# Fitting a Minibinder to TadA

How can a small protein cover a surface where oily side chains lie among charged ones? Burying hydrocarbon pays, but stripping water from a charge is costly. Here that surface belongs to the tRNA adenosine(34) deaminase TadA of Candidatus Legionella polyplacis.

Target: MGIVYRTSDLFWMKKAYNFALIAKDEGEVPVGSVITTSEQTLVGYGWNQVLQKCDPCAHAEINAIRLAALNLKKFKLLDTMIYSTLEPCYMCAGAIIQSRIGRIIFSLRNIRNGACGSICNLFNNNLLNYRVKIDEGILELECSKLLDDFFDKCRKS

Starting binder: MGHKELLERSLANFYAQENPEEQVEAAEEEISLIEIASLQSDDPKKRKEFEEMMKKSDEMDLELWEELLKEGKEKLKEWKKENQ

Predicted complex (target, then binder):
């Protein structure tokens, strides 16, 4: 018996997963992200491109945020949500705060670096003048397998 | 590869709905999302890239979801008879 997810949340996390597959095919850690509006319009997407761009900040979330800002022609992404296949780290959680994204959904916890409930929760701070909803677990098993398969191949090669 | 896992999750989520009414609603919403989801961008290359991803990432095509909707509607008819 599995957990039943909202149809729209599963739909968009599946898209994020497919961007993670693009990262995997490019030899990157397989992380993907999408940003949507409450009206189910896609405004941003991204995948991990740290090695390809020689850019330690080129995480899926950062790439998605930058595209969403360009598409909305705004630097505050009100009434949006971000789907990420892996829990955002400190940097990406900070970017989400800066962008005023209203909801974060992630699939797999990032036990070592996750800043949305694992090593800390950057959103649990009285000094922030905004609230964010955090949900987790959609496609957790699928995203865990994707990461495991990726790191297993790296060890064998 | 990952396509099969996404398909299995989608089917599991559909059949895990509490009752046939919720199955119908889920299938209707999925069909709607497939048909109306679009990238909000004035860059035609980005719109085309997203459209290609939508086609590639649909592990279940619209015809399959319409078949699941039909199945859910038949179950709903039986469920209503049992609860009248």
């Amino acid at each position: 018996m599995g957990i039943v997810y909202r149809t729209s949340d599963l739909f968009w996390m599946k898209k994020a997963y497919n961007f993670a597959l693009i990262a995997k095919d490019e030899g990157e850690v397989p992380v993907g992200s999408v940003i949507t509006t409450s009206e189910q319009t896609l405004v941003g997407y991204g995948w991990n491109q740290v090695l390809q761009k020689c850019d330690p900040c080129a995480h899926a979330e950062i790439n998605a945020i930058r595209l969403a800002a360009l598409n909305l022609k705004k630097f505050k992404l009100l009434d949006t949500m971000i789907y990420s296949t892996l829990e955002p780290c400190y940097m990406c959680a900070g970017a989400i705060i800066q962008s005023r994204i209203g909801r974060i959904i992630f699939s797999l916890r990032n036990i070592r670096n996750g800043a949305c409930g694992s090593i800390c929760n950057l959103f649990n701070n009285n000094l922030l003048n905004y609230r964010v909803k955090i949900d987790e677990g959609i496609l957790e098993l699928e995203c865990s397998k994707l990461l495991d398969d990726f790191f297993d191949k790296c060890r064998k090669s | 590869m990952g396509h099969k896992e996404l398909l299995e999750r989608s089917l599991a989520n559909f059949y895990a709905q509490e009752n046939p009414e919720e199955q119908v609603e889920a299938a209707e919403e999925e069909i709607s999302l497939i048909e109306i989801a679009s990238l909000q961008s004035d860059d035609p290359k980005k719109r085309k890239e997203f459209e290609e991803m939508m086609k590639k990432s649909d592990e279940m095509d619209l015809e399959l979801w319409e078949e699941l909707l039909k199945e859910g509607k038949e179950k709903l008819k039986e469920w209503k008879k049992e609860n009248q």

All structures and binding outcomes here are computed predictions, not measurements. Each candidate is made from, and compared with, the best design so far, called the template.

## L7F and E18Y

What do aromatic rings do in helix 1 and the following loop? The modelled interface improves, and this candidate becomes the template. Neither original residue had a steady contact. Now Phe7 lies against target Lys14 and Leu139, with a backbone hydrogen bond to Glu142, while binder Tyr18 only grazes TadA. Phe7 seems the likelier contributor, but the substitutions come together and the whole binder shifts.

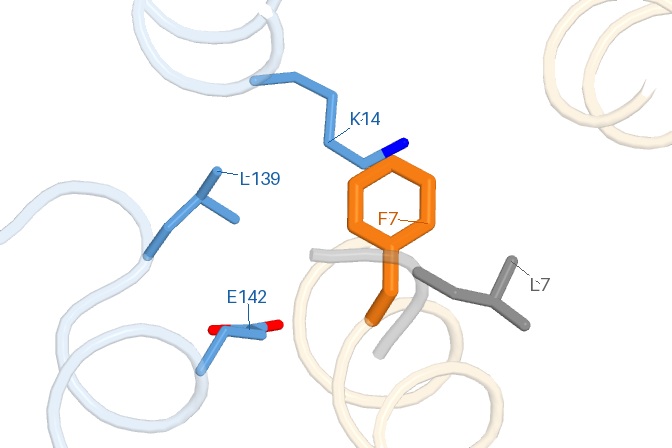
L7F in the new pose, with the old side chain gray, the new orange, and target Lys14, Leu139 and Glu142 blue. The close-ups each come from a single predicted structure, whose polar contacts are dashed; a bond that most other predictions lack is treated as absent in the text.

## Q40L and M54E

Can the loop after helix 2 take a leucine while helix 3 gains an acid? This candidate ranks far worse. Binder Gln40 hydrogen-bonded through backbone to target Leu42 and Asn71, and binder Met54 covered target Lys15, Asn18 and Phe19. No reliable pose emerges, though burying a charge beside Phe19 may be costly.

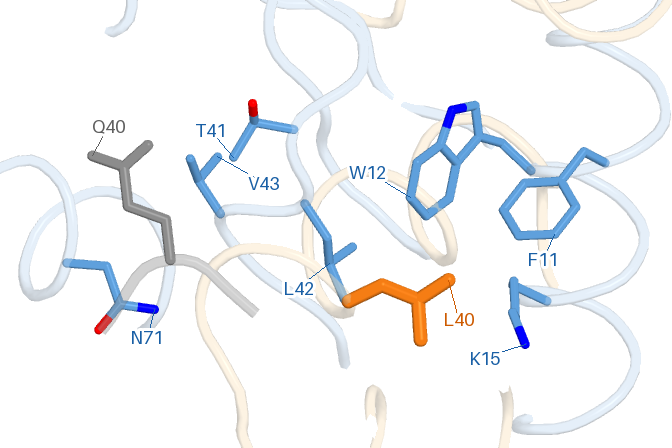
Q40L overlaid on the earlier pose, near target Thr41, Leu42, Val43 and Asn71.

## Q17M and D42V

What if polar residues in helix 1 and that loop turn hydrophobic? Predicted binding is far weaker, with no dependable placement. Binder Gln17 only brushed target Tyr5, but binder Asp42 formed a salt bridge with target Lys73, which valine cannot replace.

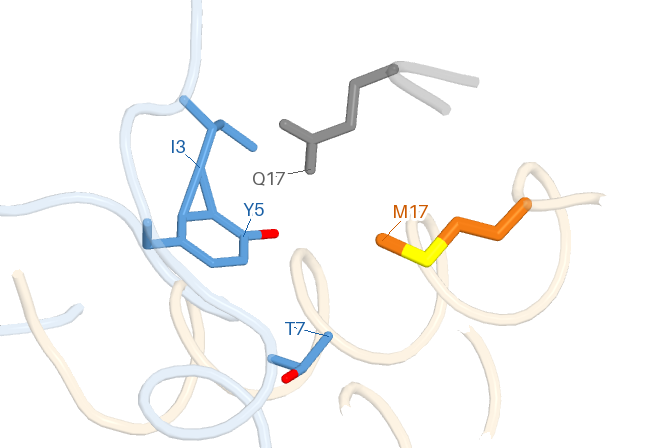
Q17M overlaid on the earlier pose, near target Ile3, Tyr5 and Thr7.

## S10E and E30F

Suppose helix 1 gains an acid while helix 2 trades one for a ring? The candidate is predicted to bind more tightly and becomes the template. Binder position 10 exchanges a hydrogen bond to target Glu142 for one to Tyr5, and meets Leu139. Binder Phe30 keeps glutamate's contacts with target Thr7 and Phe11 and adds Leu10. A ring plausibly suits this oily patch, although either substitution could be responsible.

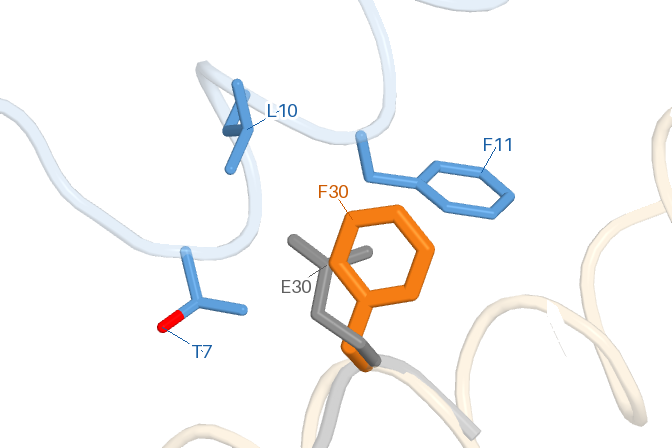
E30F beside target Thr7, Leu10 and Phe11.

## A37N and M53L

How do a loop amide and a branched side chain in helix 3 fare? The modelled interface deteriorates sharply. Asn37 retains alanine's contacts with target Phe11 and Trp12. Binder Met53 reached target Phe19, Ile22, Tyr45 and Trp47, whereas leucine meets Asn18 and Leu21. Methionine's flexibility may be what fits that aromatic cluster.

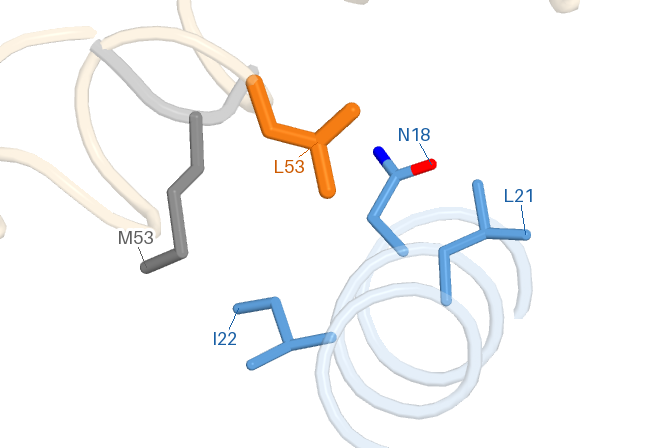
M53L, with the old binder overlaid on the new pose, near target Asn18, Leu21 and Ile22.

## Q40K and W65F

What about a positive charge in the loop and a smaller ring in helix 3? The ranking is essentially unchanged, so the template stays. Lys40 preserves glutamine's contacts and adds target Leu72, while binder Phe65 loses tryptophan's contact with target Leu10. These effects might cancel, or both be small.

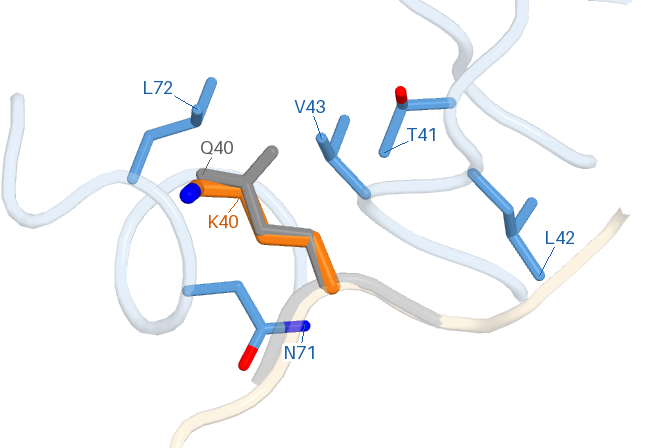
Q40K beside target Leu42, Asn71 and Leu72.

## I34L and Q40K

And if that lysine accompanies an isomer swap in helix 2? Predicted binding stays about level, and neither substitution is kept. Leu34 touches target Phe11 as isoleucine did. Binder Lys40 again maintains the backbone hydrogen bonds, which may matter more here than glutamine's amide.

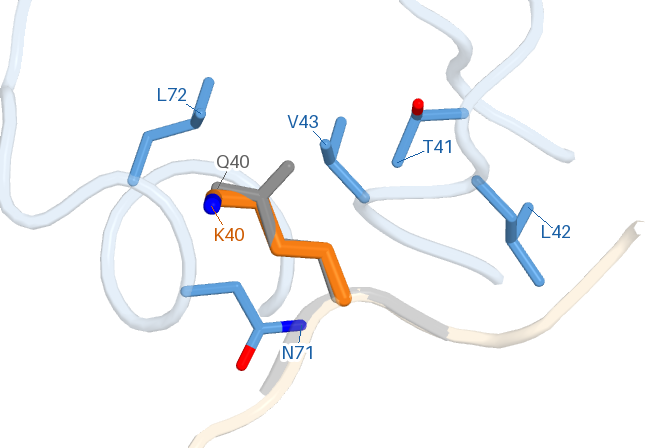
Q40K among target Thr41, Leu42, Val43, Asn71 and Leu72.

## Q17V and S38Y

What follows from valine in helix 1 and tyrosine in the loop? The pair is computed to be highly unfavorable, leaving the pose uncertain. Binder Gln17 touched target Met1, and binder Ser38 paired backbones with target Leu42. Tyrosine might crowd that pairing, and valine forms helices poorly.

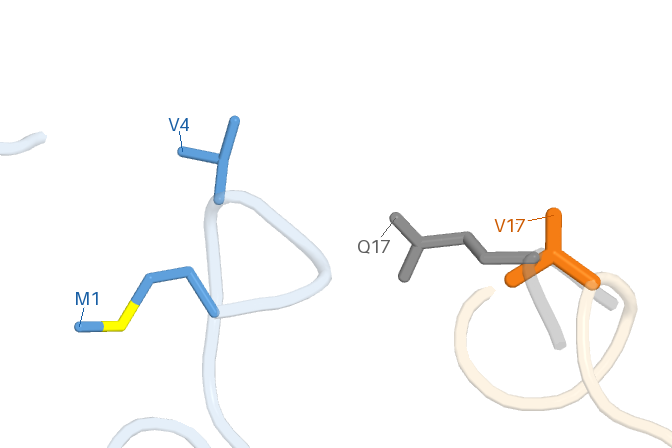
Q17V near target Met1 and Val4.

## G2S and S57A

Do small substitutions near the amino terminus and in helix 3 matter? This candidate is expected to be a far weaker binder and cannot be placed reliably. Binder Gly2 hardly met target Lys145, but binder Ser57 hydrogen-bonded to target Asn18. Losing the hydroxyl could hurt, as could losing glycine's flexibility.

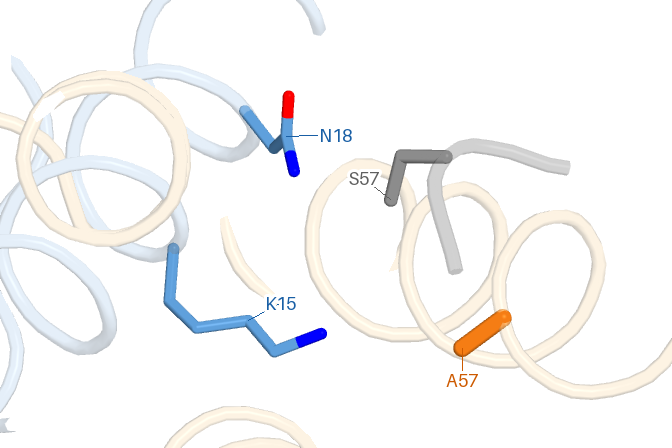
S57A overlaid on the earlier pose, near target Lys15 and Asn18.

## F7W and K46L

What comes of enlarging a helix 1 ring and removing a helix 3 charge? The candidate ranks about the same and is set aside. Trp7 adds target Leu10, and binder Leu46 merely skims target Tyr45 and Leu67. Meanwhile binder His3 loses target Lys145, Leu146 and Asp149, perhaps offsetting any gain.

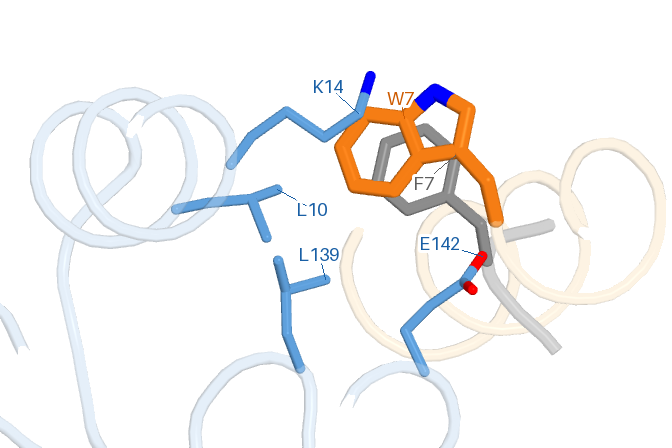
F7W beside target Leu10, Lys14, Leu139 and Glu142.

## H3F and I34K

Can helix 1 become oilier while helix 2 gains a charge? Binding is predicted to weaken greatly. His3 hydrogen-bonded to target Tyr17 and Asp149 and rested on Lys145 and Leu146; phenylalanine, lacking ring nitrogens, only leans on Tyr17. Binder Lys34 scarcely reaches target Phe11, which isoleucine covered. Both losses may contribute.

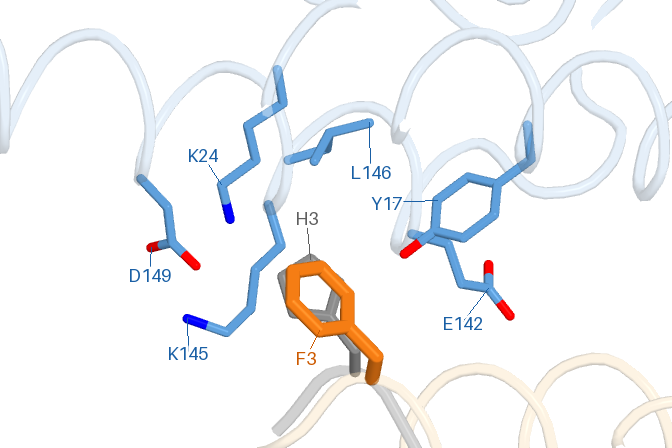
H3F with target Tyr17, Lys145, Leu146 and Asp149.

## L39F and M54N

How does a loop ring combine with an amide in helix 3? The candidate ranks worse. Phe39 keeps target Leu42, Val43 and Tyr45 and adds Leu67 and Asn71. Binder Asn54 hydrogen-bonds to target Lys15 but gives up Asn18 and Phe19. Methionine's lost reach may outweigh the additions.

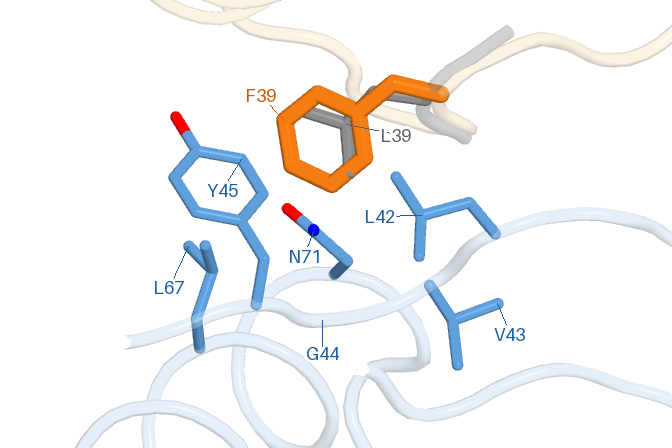
L39F among target Leu42, Val43, Tyr45, Leu67 and Asn71.

## F7D and I34W

What about an acid in helix 1 and a bulky ring in helix 2? The modelled interface deteriorates greatly. Asp7 forms a salt bridge with target Lys14 but loses Leu139 and sits near Glu142, as does binder Glu10. Binder Trp34 keeps target Phe11 and adds Lys15. Repulsion between acids and lost hydrophobic cover are plausible causes.

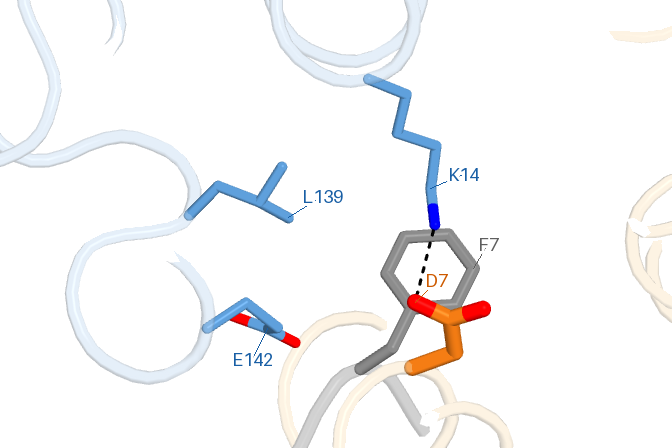
F7D beside target Lys14, Leu139 and Glu142.

## M1E and L33F

Suppose the first residue turns acidic and a helix 2 leucine aromatic? A far weaker binder is expected, with no trustworthy pose. Binder Met1 only grazed target Lys145, while binder Leu33 nestled among target Ser8, Phe11 and Gln40, where a ring may not fit.

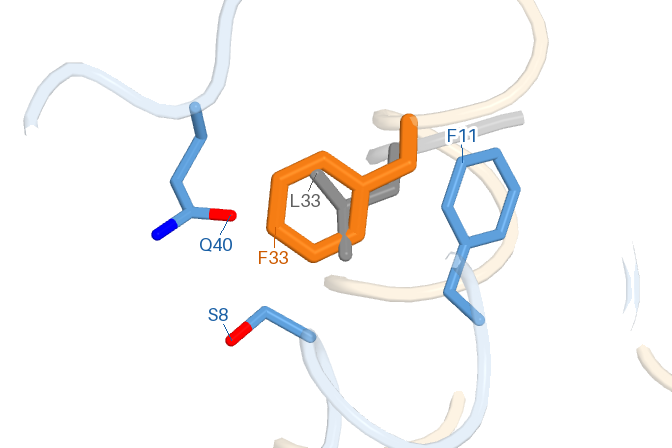
L33F near target Ser8, Phe11 and Gln40.

## R9V and S41P

What do valine in helix 1 and proline in the loop bring? They are computed to be strongly unfavorable, and the placement is unresolved. Contacts do not explain this: binder Arg9 had no steady partner, and binder Ser41 just brushed target Asn71. Either substitution might strain the backbone.

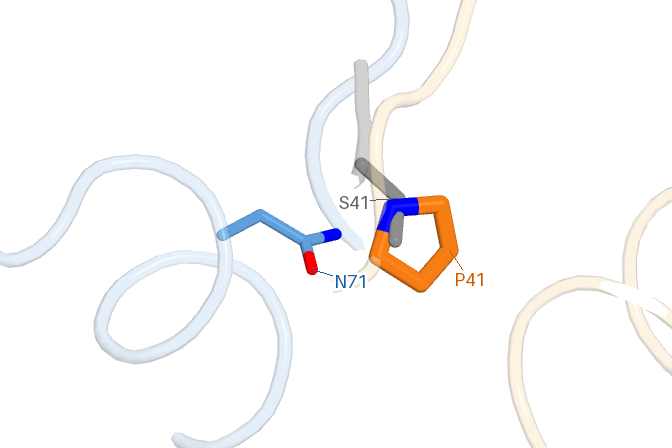
S41P near target Asn71.

## What does TadA want from a binder?

The best design carries L7F, S10E, E18Y and E30F. It ranks far better than the start, and its interface is predicted with confidence.

Final binder: MGHKELFERELANFYAQYNPEEQVEAAEEFISLIEIASLQSDDPKKRKEFEEMMKKSDEMDLELWEELLKEGKEKLKEWKKENQ

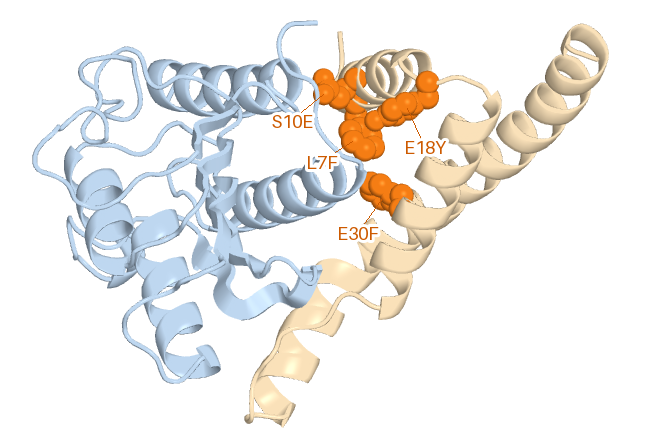
The final complex, with the target pale blue, the binder pale orange and the substituted side chains as orange spheres.

The predictions favor an aromatic residue at binder position 7 against target Lys14 and Leu139, and hydrophobic binder residues Phe30, Leu33 and isoleucine or leucine at 34 around target Phe11. They also favor flexible methionines at binder positions 53 and 54 over target Phe19, and a loop whose backbone at 38 and 40 pairs with target Leu42.

The favored polar pairs, binder first, are His3 with Tyr17 and Asp149, Glu10 with Tyr5, Asp42 with Lys73, and Ser57 with Asn18. Because substitutions come in pairs, each preference remains an inference. Overall, the predictions argue against putting charges or short polar groups in place of hydrophobic anchors, removing those polar partners, or disturbing the loop's backbone.